Designing a nanobody against an alphaproteobacterial DUF3775 domain-containing protein

The target is a DUF3775 domain-containing protein from Alphaproteobacteria; the sequence used may be one domain of it.

Target: MAETLQETEGDLSRDEITQEIESMNDEQKDALVALFWIGRGDAEPAEWEATKALARQQHDGLVSRYLLGQPEVGEFLTEGLERMLEFGVD
Starting nanobody: QVQLQESGGGLVQPGGSLRLSCAASGDVSSILLLGWYRQSPGKQRELVATIVKALGIHHVYSVKGRFTISRENAKNAWYLQMNSLKPEDTGVYYCHALLTSLTRSWGQGTQVTVSS

Co-folded model of the target and the binder:
């Protein structure tokens, strides 16, 4: 059963996406999880630092495995990104 | 601290193409997302395109498929390919990085003028 997490042309394989995420430092990984949670509606943009701290405390394995196992991860990351960009402007 | 440098702007005729480049230096490991904004005369700066770095997710806004954003994996650089340019695309284009602290880093801007 093949699963593609890439929404654009010239897609990376699942292994390449895993390597990209795992090459990030801890702050970047925490921020990525926080964006996902905000996009999914589990947290609000005003809770950014607390959400990153929660991500840090709750990691129990590879962030790549967690995120790539989530339904609609790309869509929620995009939503979280848009919410944070709009939040910072105001 | 992250520093961004744009290049590739200029004067082009309607229907033409330009490729903008952005190079990042400094604490590039703090970058969470990469993008491009533009500012037309008398208007607010608007988001044109962005990449979520880790997942290669490209999002391009309101240009009907005429622009493509891309990243050079081995470099801290990203590009905006602009095709089928129209006079309304005229403006100053800024490369942009959002850091994990939510601090924004901006380039100095590069002028794009589309005029016959």
């Amino acid at each position: 059963m093949a699963e593609t997490l890439q929404e654009t042309e010239g897609d990376l394989s699942r292994d390449e996406i895993t390597q990209e995420i795992e090459s990030m430092n801890d702050e970047q990984k925490d921020a990525l999880v926080a964006l996902f949670w905000i996009g999914r509606g589990d947290a609000e943009p005003a809770e950014w630092e607390a959400t990153k701290a929660l991500a840090r405390q709750q990691h129990d394995g590879l962030v790549s495995r967690y995120l790539l196992g989530q339904p609609e991860v790309g869509e929620f990351l995009t939503e979280g990104l848009e919410r944070m960009l709009e939040f910072g402007v105001d | 601290q992250v520093q961004l440098q744009e290049s590739g702007g200029g004067l082009v005729q309607p229907g033409g193409s330009l490729r903008l480049s952005c190079a990042a230096s400094g604490d590039v490991s703090s970058i969470l997302l990469l993008g491009w904004y533009r500012q037309s005369p008398g208007k607010q700066r608007e988001l044109v395109a962005t990449i979520v770095k880790a997942l290669g997710i490209h999002h391009v806004y309101s240009v009907k498929g005429r622009f493509t954003i891309s990243r050079e994996n081995a470099k801290n650089a990203w590009y905006l390919q602009m095709n089928s340019l129209k006079p309304e695309d005229t403006g100053v284009y800024y490369c942009h990085a959002l850091l994990t602290s939510l601090t924004r880093s901006w380039g100095q801007g590069t002028q794009v003028t589309v005029s016959s």

Both the complexes and the binding effects described here were computed by models, not measured at the bench.

1. The first variant carried G56S in CDR2 and S101G in CDR3. Gly56 had no steady contact with the target, while Ser101 only grazed the target's Trp48, Glu49 and Lys52. The variant scored below the starting design, which therefore remained the incumbent. The model could not place the altered interface with confidence, so no new contacts can be read and the cause stays open.

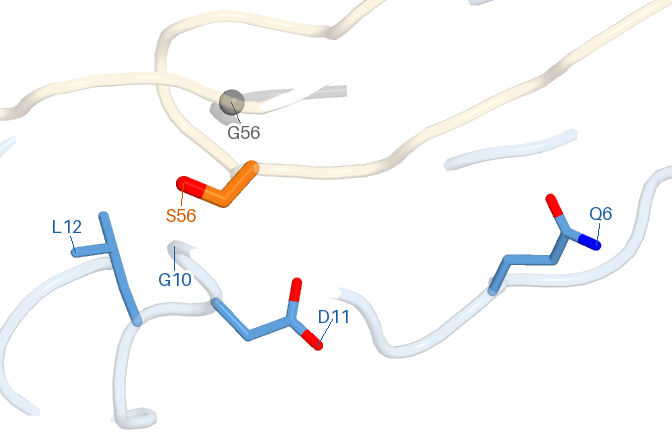
Close-up of G56S near the target's Gln6, Gly10, Asp11 and Leu12, with the old side chain in gray, the new one in orange and the target's residues in blue. Each close-up shows one of several predicted models, with close polar atoms joined by dashes; the description keeps to bonds found in a majority of the models.

2. Two CDR1 leucines were replaced next, by L32E and L33Q. The binder's Leu32 had lain against the target's Ala31, Leu35 and Trp48, and its Leu33 against the target's Leu81. Predicted affinity fell, and the incumbent was kept. Again the pose was too uncertain to show what the new side chains did. A charged group and a polar one facing such a greasy surface would be expected to pay a cost in lost water contacts.

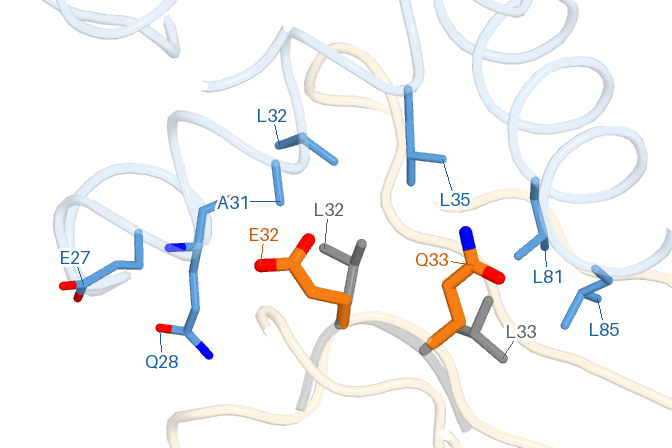
L32E and L33Q, laid onto the earlier design's pose, with the target's Glu27, Gln28, Ala31, Leu32, Leu35, Leu81 and Leu85.

3. This variant combined K53G and A54G in CDR2 with R104H in CDR3. Lys53 had made only a light touch on the target's Glu20, Ala54 had rested on Met24, and the side chain of Arg104 had hydrogen-bonded to the backbone of Leu85. The variant scored far above the starting design and became the incumbent. The pose shifted: both glycines now lay lightly against Ile17 and Glu20, His104 packed on Val89, and the binder's Leu55 exchanged Ile21 for Ile17. Smaller residues at 53 and 54 may have let CDR2 settle differently, but the three mutations cannot be separated.

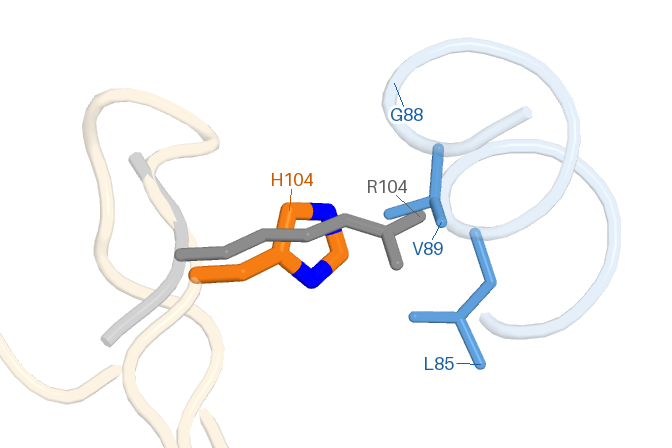
R104H beside the target's Leu85, Gly88 and Val89.

4. L33F, T50V and H104Y were then made together. Leu33 and Thr50 had both packed on the target's Leu81, and His104 on Val89. Predicted affinity fell steeply, leaving the incumbent in place. None of the three new side chains was placed with confidence, so the contacts do not explain the loss.

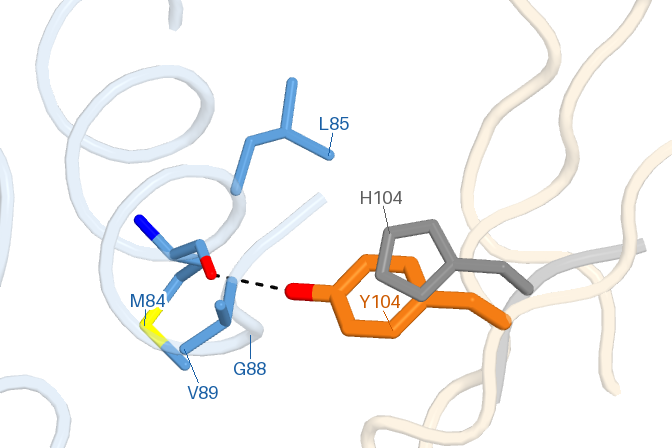
H104Y with the target's Met84, Leu85, Gly88 and Val89.

5. The mutations here were I31H in CDR1 and L102N in CDR3. Ile31 had contributed a backbone hydrogen bond to the target's Gln28, and Leu102 had packed on Trp48 and Met84. The variant scored far below the incumbent and was dropped. His31 kept the backbone bond and Asn102 kept both neighbors, although Ser29 lost its backbone bond to Asn25. One plausible reason is that a polar amide is a poor partner for Trp48 and Met84.

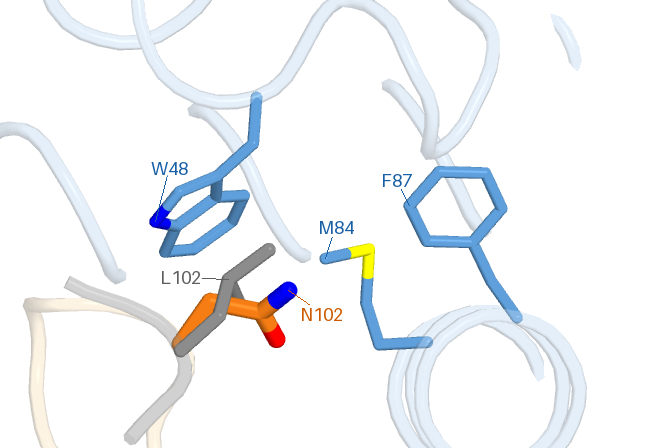
L102N with the target's Trp48, Met84 and Phe87.

6. S30N and L32I altered CDR1. Ser30 had merely brushed the target's Gln28, whereas the binder's Leu32 had packed on the target's Ala31, Leu32 and Trp48. Scoring put this pair far below the incumbent, which stood. Asn30 added a light touch on Glu27, and Ile32 gave up the target's Leu32 for Gln28. Isoleucine is as greasy as leucine but differently branched, so its shape may have suited the site less well; the modest contact changes hardly account for so large a drop.

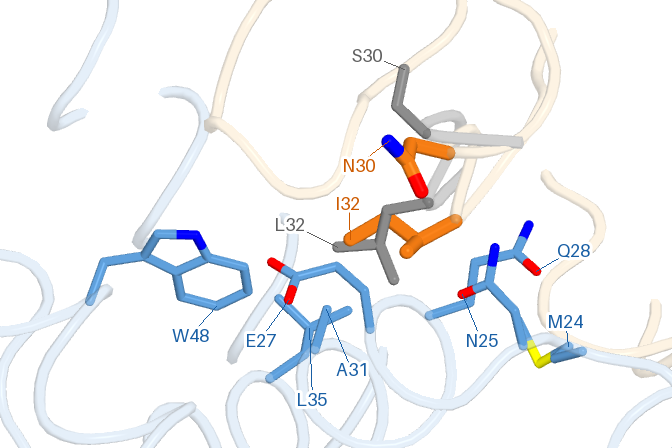
L32I and S30N with the target's Met24, Asn25, Glu27, Gln28, Ala31, Leu35 and Trp48.

7. CDR3 changed at two adjacent positions, S101Y and L102G. In the incumbent, Ser101 skimmed the target's Trp48 while Leu102 packed on Trp48 and Met84. Predicted affinity rose, and this variant became the incumbent. Tyr101 now made a backbone hydrogen bond to Trp48, and Gly102 touched Trp48 and Met84 only lightly. As the pose shifted, the binder's Leu32 exchanged Trp48 for Gln28, and Leu55 gained Ile21 and Leu68. Removing bulk at 102 may have allowed this rearrangement, though the pair was tested only together.

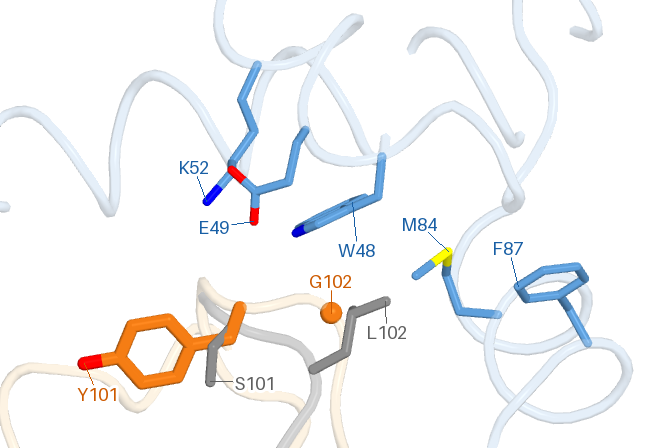
L102G and S101Y with the target's Trp48, Glu49, Lys52, Met84 and Phe87.

8. L33H in CDR1 was paired with G53N in CDR2. Leu33 had packed on the target's Leu81, and Gly53 had lain lightly against Ile17, Glu20, Ile21 and Met24. The result was far below the incumbent, which was retained. His33 stayed on Leu81, but Asn53 touched only the target's Leu32, and backbone hydrogen bonds from Ser29 to Asn25 and from Ile31 to Gln28 disappeared. New packing by the binder's Leu32, His59 and Leu98 did not make up for it. Both replacements are more polar than this largely hydrophobic surface seems to suit.

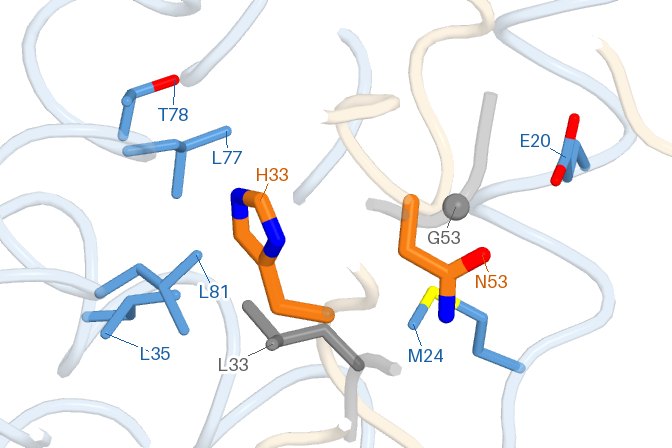
L33H and G53N with the target's Glu20, Met24, Leu35, Leu77, Thr78 and Leu81.

9. The next variant joined L32T in CDR1 to T100W in CDR3. The binder's Leu32 had packed on the target's Gln28, Ala31, Leu32 and Leu35; Thr100 had packed on Glu27, Gln28 and Ala31, with backbone hydrogen bonds to Trp48 and Lys52. Predicted affinity dropped sharply, so the incumbent held. Thr32 kept only Ala31 and Leu32, while Trp100 kept its backbone bonds but lost Ala31. Threonine, smaller and more polar than leucine, probably covered the greasy patch less well.

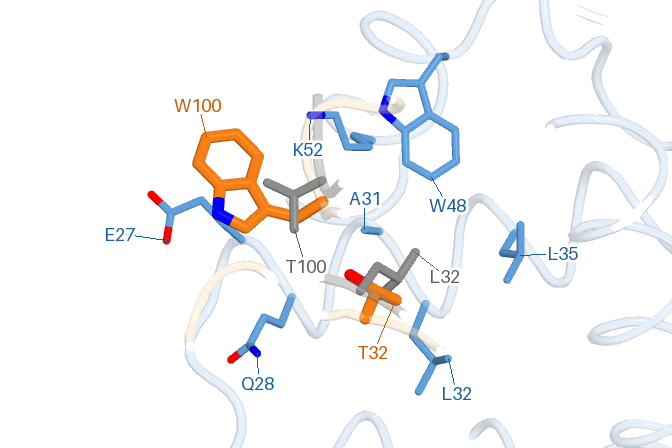
T100W and L32T with the target's Glu27, Gln28, Ala31, Leu32, Leu35, Trp48 and Lys52.

10. L55I, Y101F and G102T came together. Leu55 had packed on the target's Ile17, Ile21, Leu68, Val73 and Leu77, Tyr101 had its backbone bond to Trp48, and Gly102 had lightly touched Trp48 and Met84. This variant, too, scored far below the incumbent and was set aside. Ile55 only grazed Ile17 and Leu77, Phe101 lost the bond to Trp48, and Thr102 had no steady contact. Lost packing and a lost hydrogen bond are consistent with the fall, without showing which mutation mattered most.

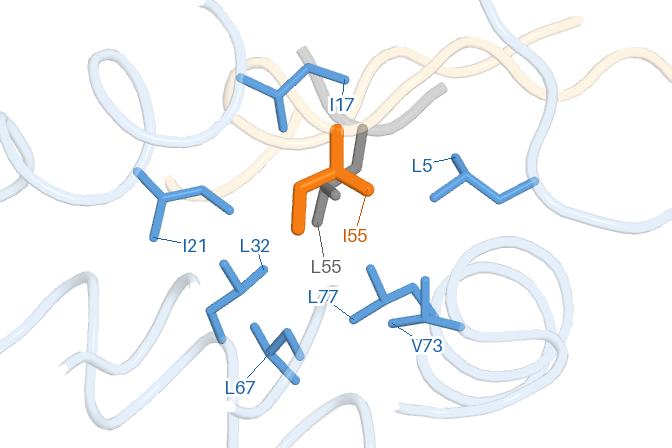
L55I with the target's Leu5, Ile17, Ile21, Leu32, Leu67, Val73 and Leu77.

11. I31P in CDR1 was combined with L99S in CDR3. Ile31 had supplied a backbone hydrogen bond to the target's Gln28, and Leu99 had only skimmed Trp48. A large fall in predicted affinity followed, and the incumbent remained. Pro31 merely touched Gln28, and Ser29 lost its backbone bonds to Asn25 and Gln28; Ser99 still skimmed Trp48. Proline stiffens the backbone and limits its hydrogen bonding, which may have disturbed this stretch of CDR1.

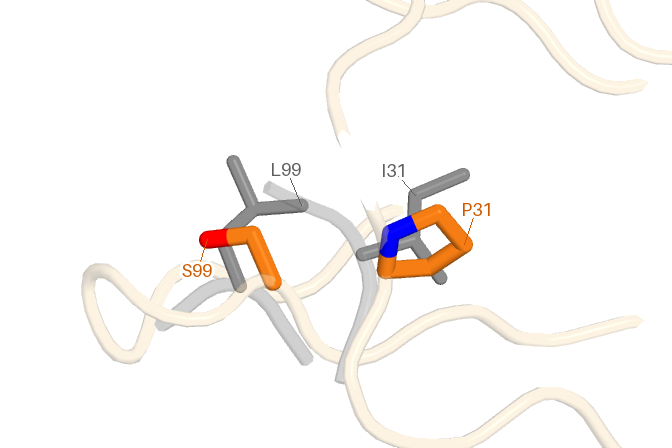
I31P and L99S, with no target residue close enough to be drawn.

12. Two glycines received large side chains, through G54F in CDR2 and G102K in CDR3. Gly54 had lightly touched the target's Ile17 and Glu20, and Gly102 had done the same with Trp48 and Met84. The variant scored far below the incumbent, which was kept, even though the contacts increased: Phe54 packed on Ile17, Glu20 and Ile21, and Lys102 on Trp48 and Met84. More contact was evidently not enough. A charged lysine against Trp48 and Met84 is one likely cost.

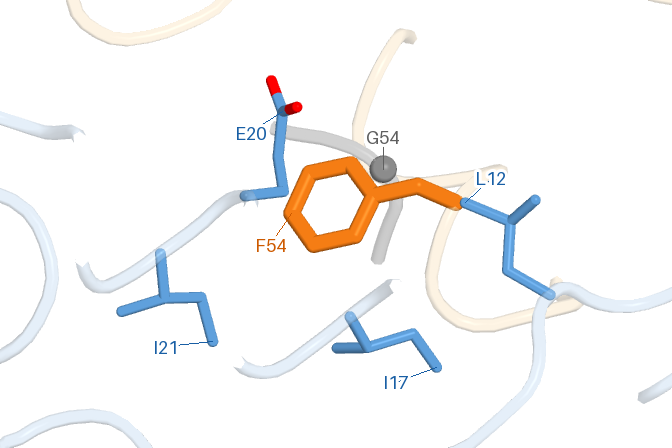
G54F with the target's Leu12, Ile17, Glu20 and Ile21.

13. This variant held S29N and L33F in CDR1 and G54Y in CDR2. Ser29 had made backbone hydrogen bonds to the target's Asn25 and Gln28, Leu33 had packed on Leu81, and Gly54 had lightly touched Ile17 and Glu20. It scored below the incumbent, which stayed. Asn29 kept only the bond to Gln28, Phe33 moved from Leu81 to the target's Leu32, Leu35 and Leu77, and Tyr54 packed on Glu20. Added aromatic bulk may have pushed the pose away from its better arrangement.

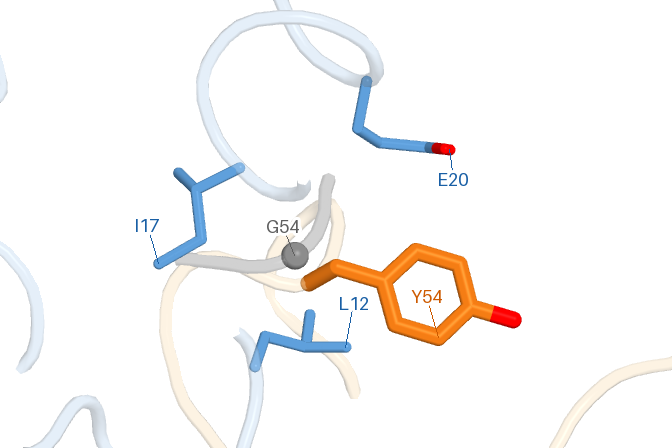
G54Y with the target's Leu12, Ile17 and Glu20.

14. Acidic residues entered CDR2 through G53E and L55D. Gly53 had made light contact with the target's Ile17, Glu20, Ile21 and Met24, and Leu55 had packed on Ile17, Ile21, Leu68, Val73 and Leu77. Predicted affinity fell by a large margin, and the incumbent was unchanged. Glu53 packed on Met24, while Asp55 lost its hydrophobic partners and sat close to Glu20. Repulsion between like charges, added to the lost packing, is a reasonable explanation.

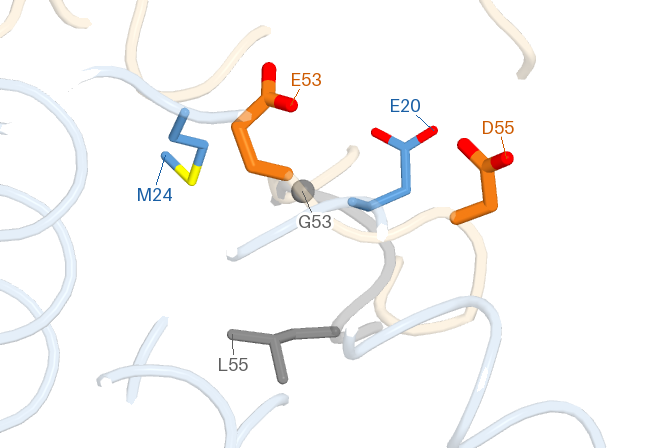
L55D and G53E with the target's Glu20 and Met24, the old binder laid onto the new pose.

15. T100K and H104W changed CDR3. Thr100 had packed on the target's Glu27, Gln28 and Ala31 and made backbone bonds to Trp48 and Lys52; the side chain of His104 had hydrogen-bonded to the backbone of Met84 and packed on Met84 and Leu85. Far below the incumbent was where this variant scored, and it went no further. Lys100 kept its backbone bonds but packed only on Glu27. Trp104 kept its hydrogen bond and added Leu81. Ser29 and Ile31 lost their backbone bonds to the target, which may have outweighed the gain.

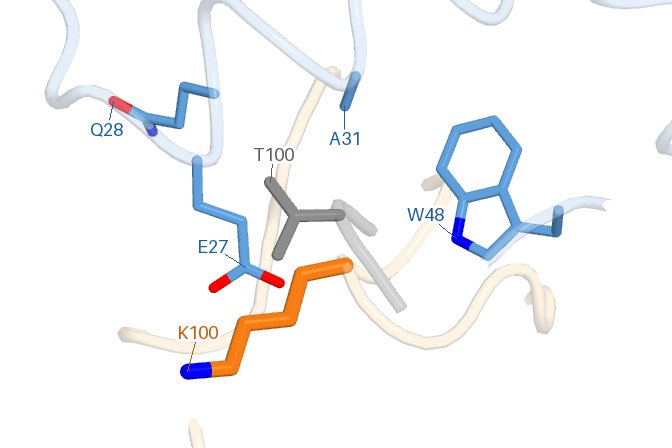
T100K with the target's Glu27, Gln28, Ala31 and Trp48.

16. Glutamate was introduced twice, by G54E in CDR2 and T100E in CDR3. Gly54 had lain lightly against the target's Ile17 and Glu20; Thr100 had the packing and backbone bonds just described. The variant scored below the incumbent, which was carried on. Glu54 touched the same two residues, and Glu100 kept the backbone bonds but lost all side-chain packing. Negative charges near the target's Glu20 and Glu27 are probably unfavorable.

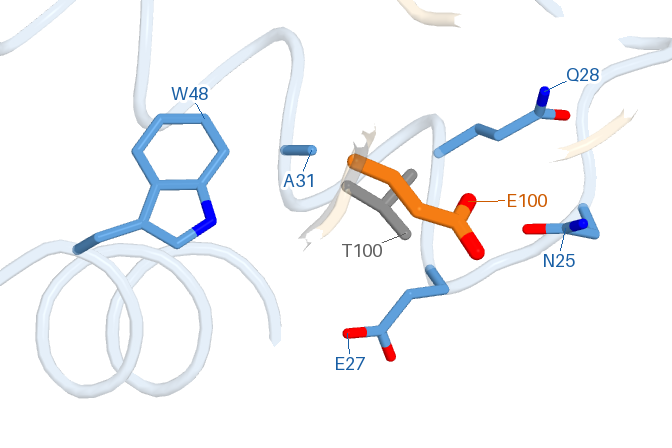
T100E with the target's Asn25, Glu27, Gln28, Ala31 and Trp48.

17. Three CDR2 mutations were combined: V52I, L55I and H58N. Val52 had packed on the target's Leu77, Leu55 on Ile17, Ile21, Leu68, Val73 and Leu77, and His58 on Gly74 and Thr78, with a side-chain hydrogen bond to the backbone of Gly74. Predicted affinity was essentially unchanged, and the incumbent was retained. Ile52 stayed on Leu77, Ile55 packed on Ile21, Leu67, Val73 and Leu77, and Asn58 bonded to Thr78 instead. Like had largely replaced like, which fits the level result.

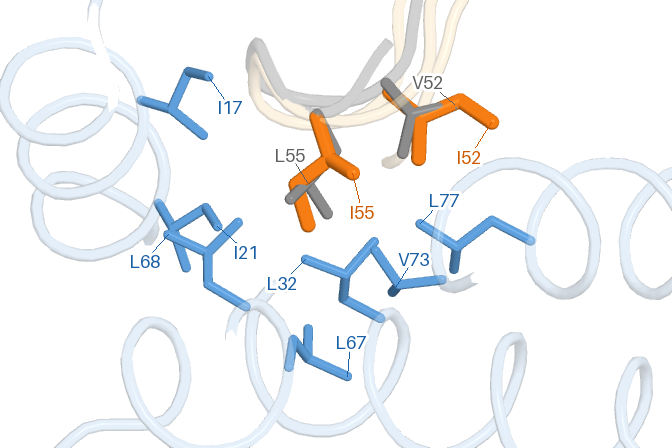
L55I and V52I with the target's Ile17, Ile21, Leu32, Leu67, Leu68, Val73 and Leu77.

18. L55V and G56P again changed CDR2. Leu55 had its broad hydrophobic packing, as above, and Gly56 had no steady target contact. The variant scored above the incumbent and replaced it. Val55 now packed on the target's Leu12, Ile17 and Glu20, and Pro56 lightly touched Glu9 and Leu12. With the shifted pose, Tyr37 gained a hydrogen bond to Glu82 and the binder's Leu32 regained Trp48, while Ser29 lost Asn25. A compact greasy residue at 55, a stiffer one at 56, or both may have favored this arrangement.

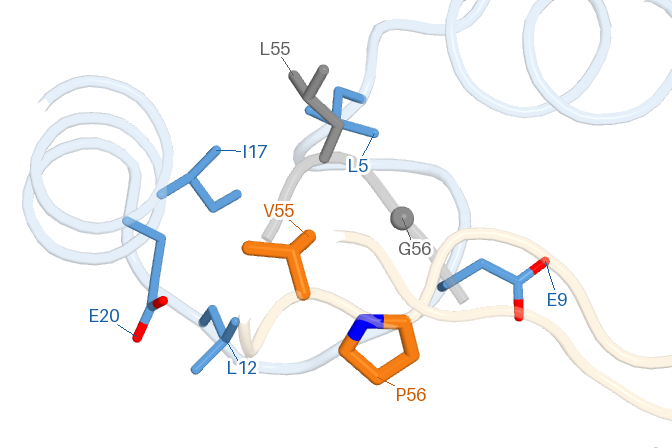
L55V and G56P with the target's Leu5, Glu9, Leu12, Ile17 and Glu20, the old binder laid onto the new pose.

The last variant was the best overall, predicted to bind far better than the starting design.

Final nanobody: QVQLQESGGGLVQPGGSLRLSCAASGDVSSILLLGWYRQSPGKQRELVATIVGGVPIHHVYSVKGRFTISRENAKNAWYLQMNSLKPEDTGVYYCHALLTYGTHSWGQGTQVTVSS

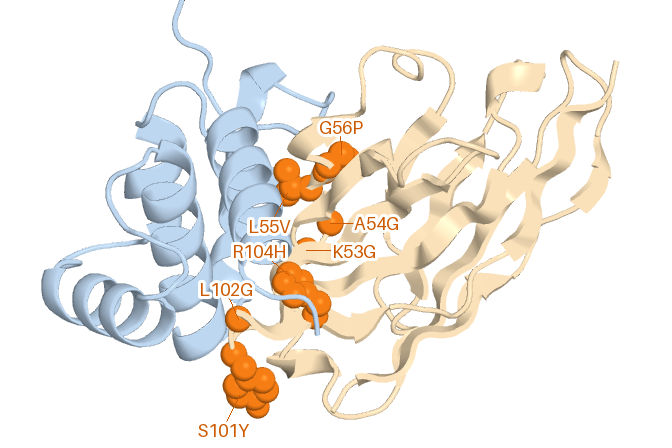
The whole final complex, with the target in pale blue, the binder in pale orange and the side chains that differ from the start as orange spheres.

What this target wants from a binder, as far as the predictions go, is a greasy core with a quiet backbone frame. In CDR1, they favor leucine at 32 and 33, facing the target's Ala31, Leu35 and Leu81; every replacement tried there sat in a losing variant, always with other mutations. Backbone hydrogen bonds from Ser29 and Ile31 to Gln28 also seem worth protecting, whereas the one from Ser29 to Asn25 was absent from the best design. In CDR2, glycine at 53 and 54 is favored over the larger residues tried later, and position 55 needs an aliphatic side chain: valine was in the best design, and isoleucine was tolerated in one of two combinations. In CDR3, the predictions favor Thr100, Tyr101, Gly102 and His104, though no variant isolated any of them. Above all, they advise against acidic side chains near the target's Glu20 and Glu27, against polar or charged ones at 102 beside Trp48 and Met84, and against assuming that more contact means stronger predicted binding.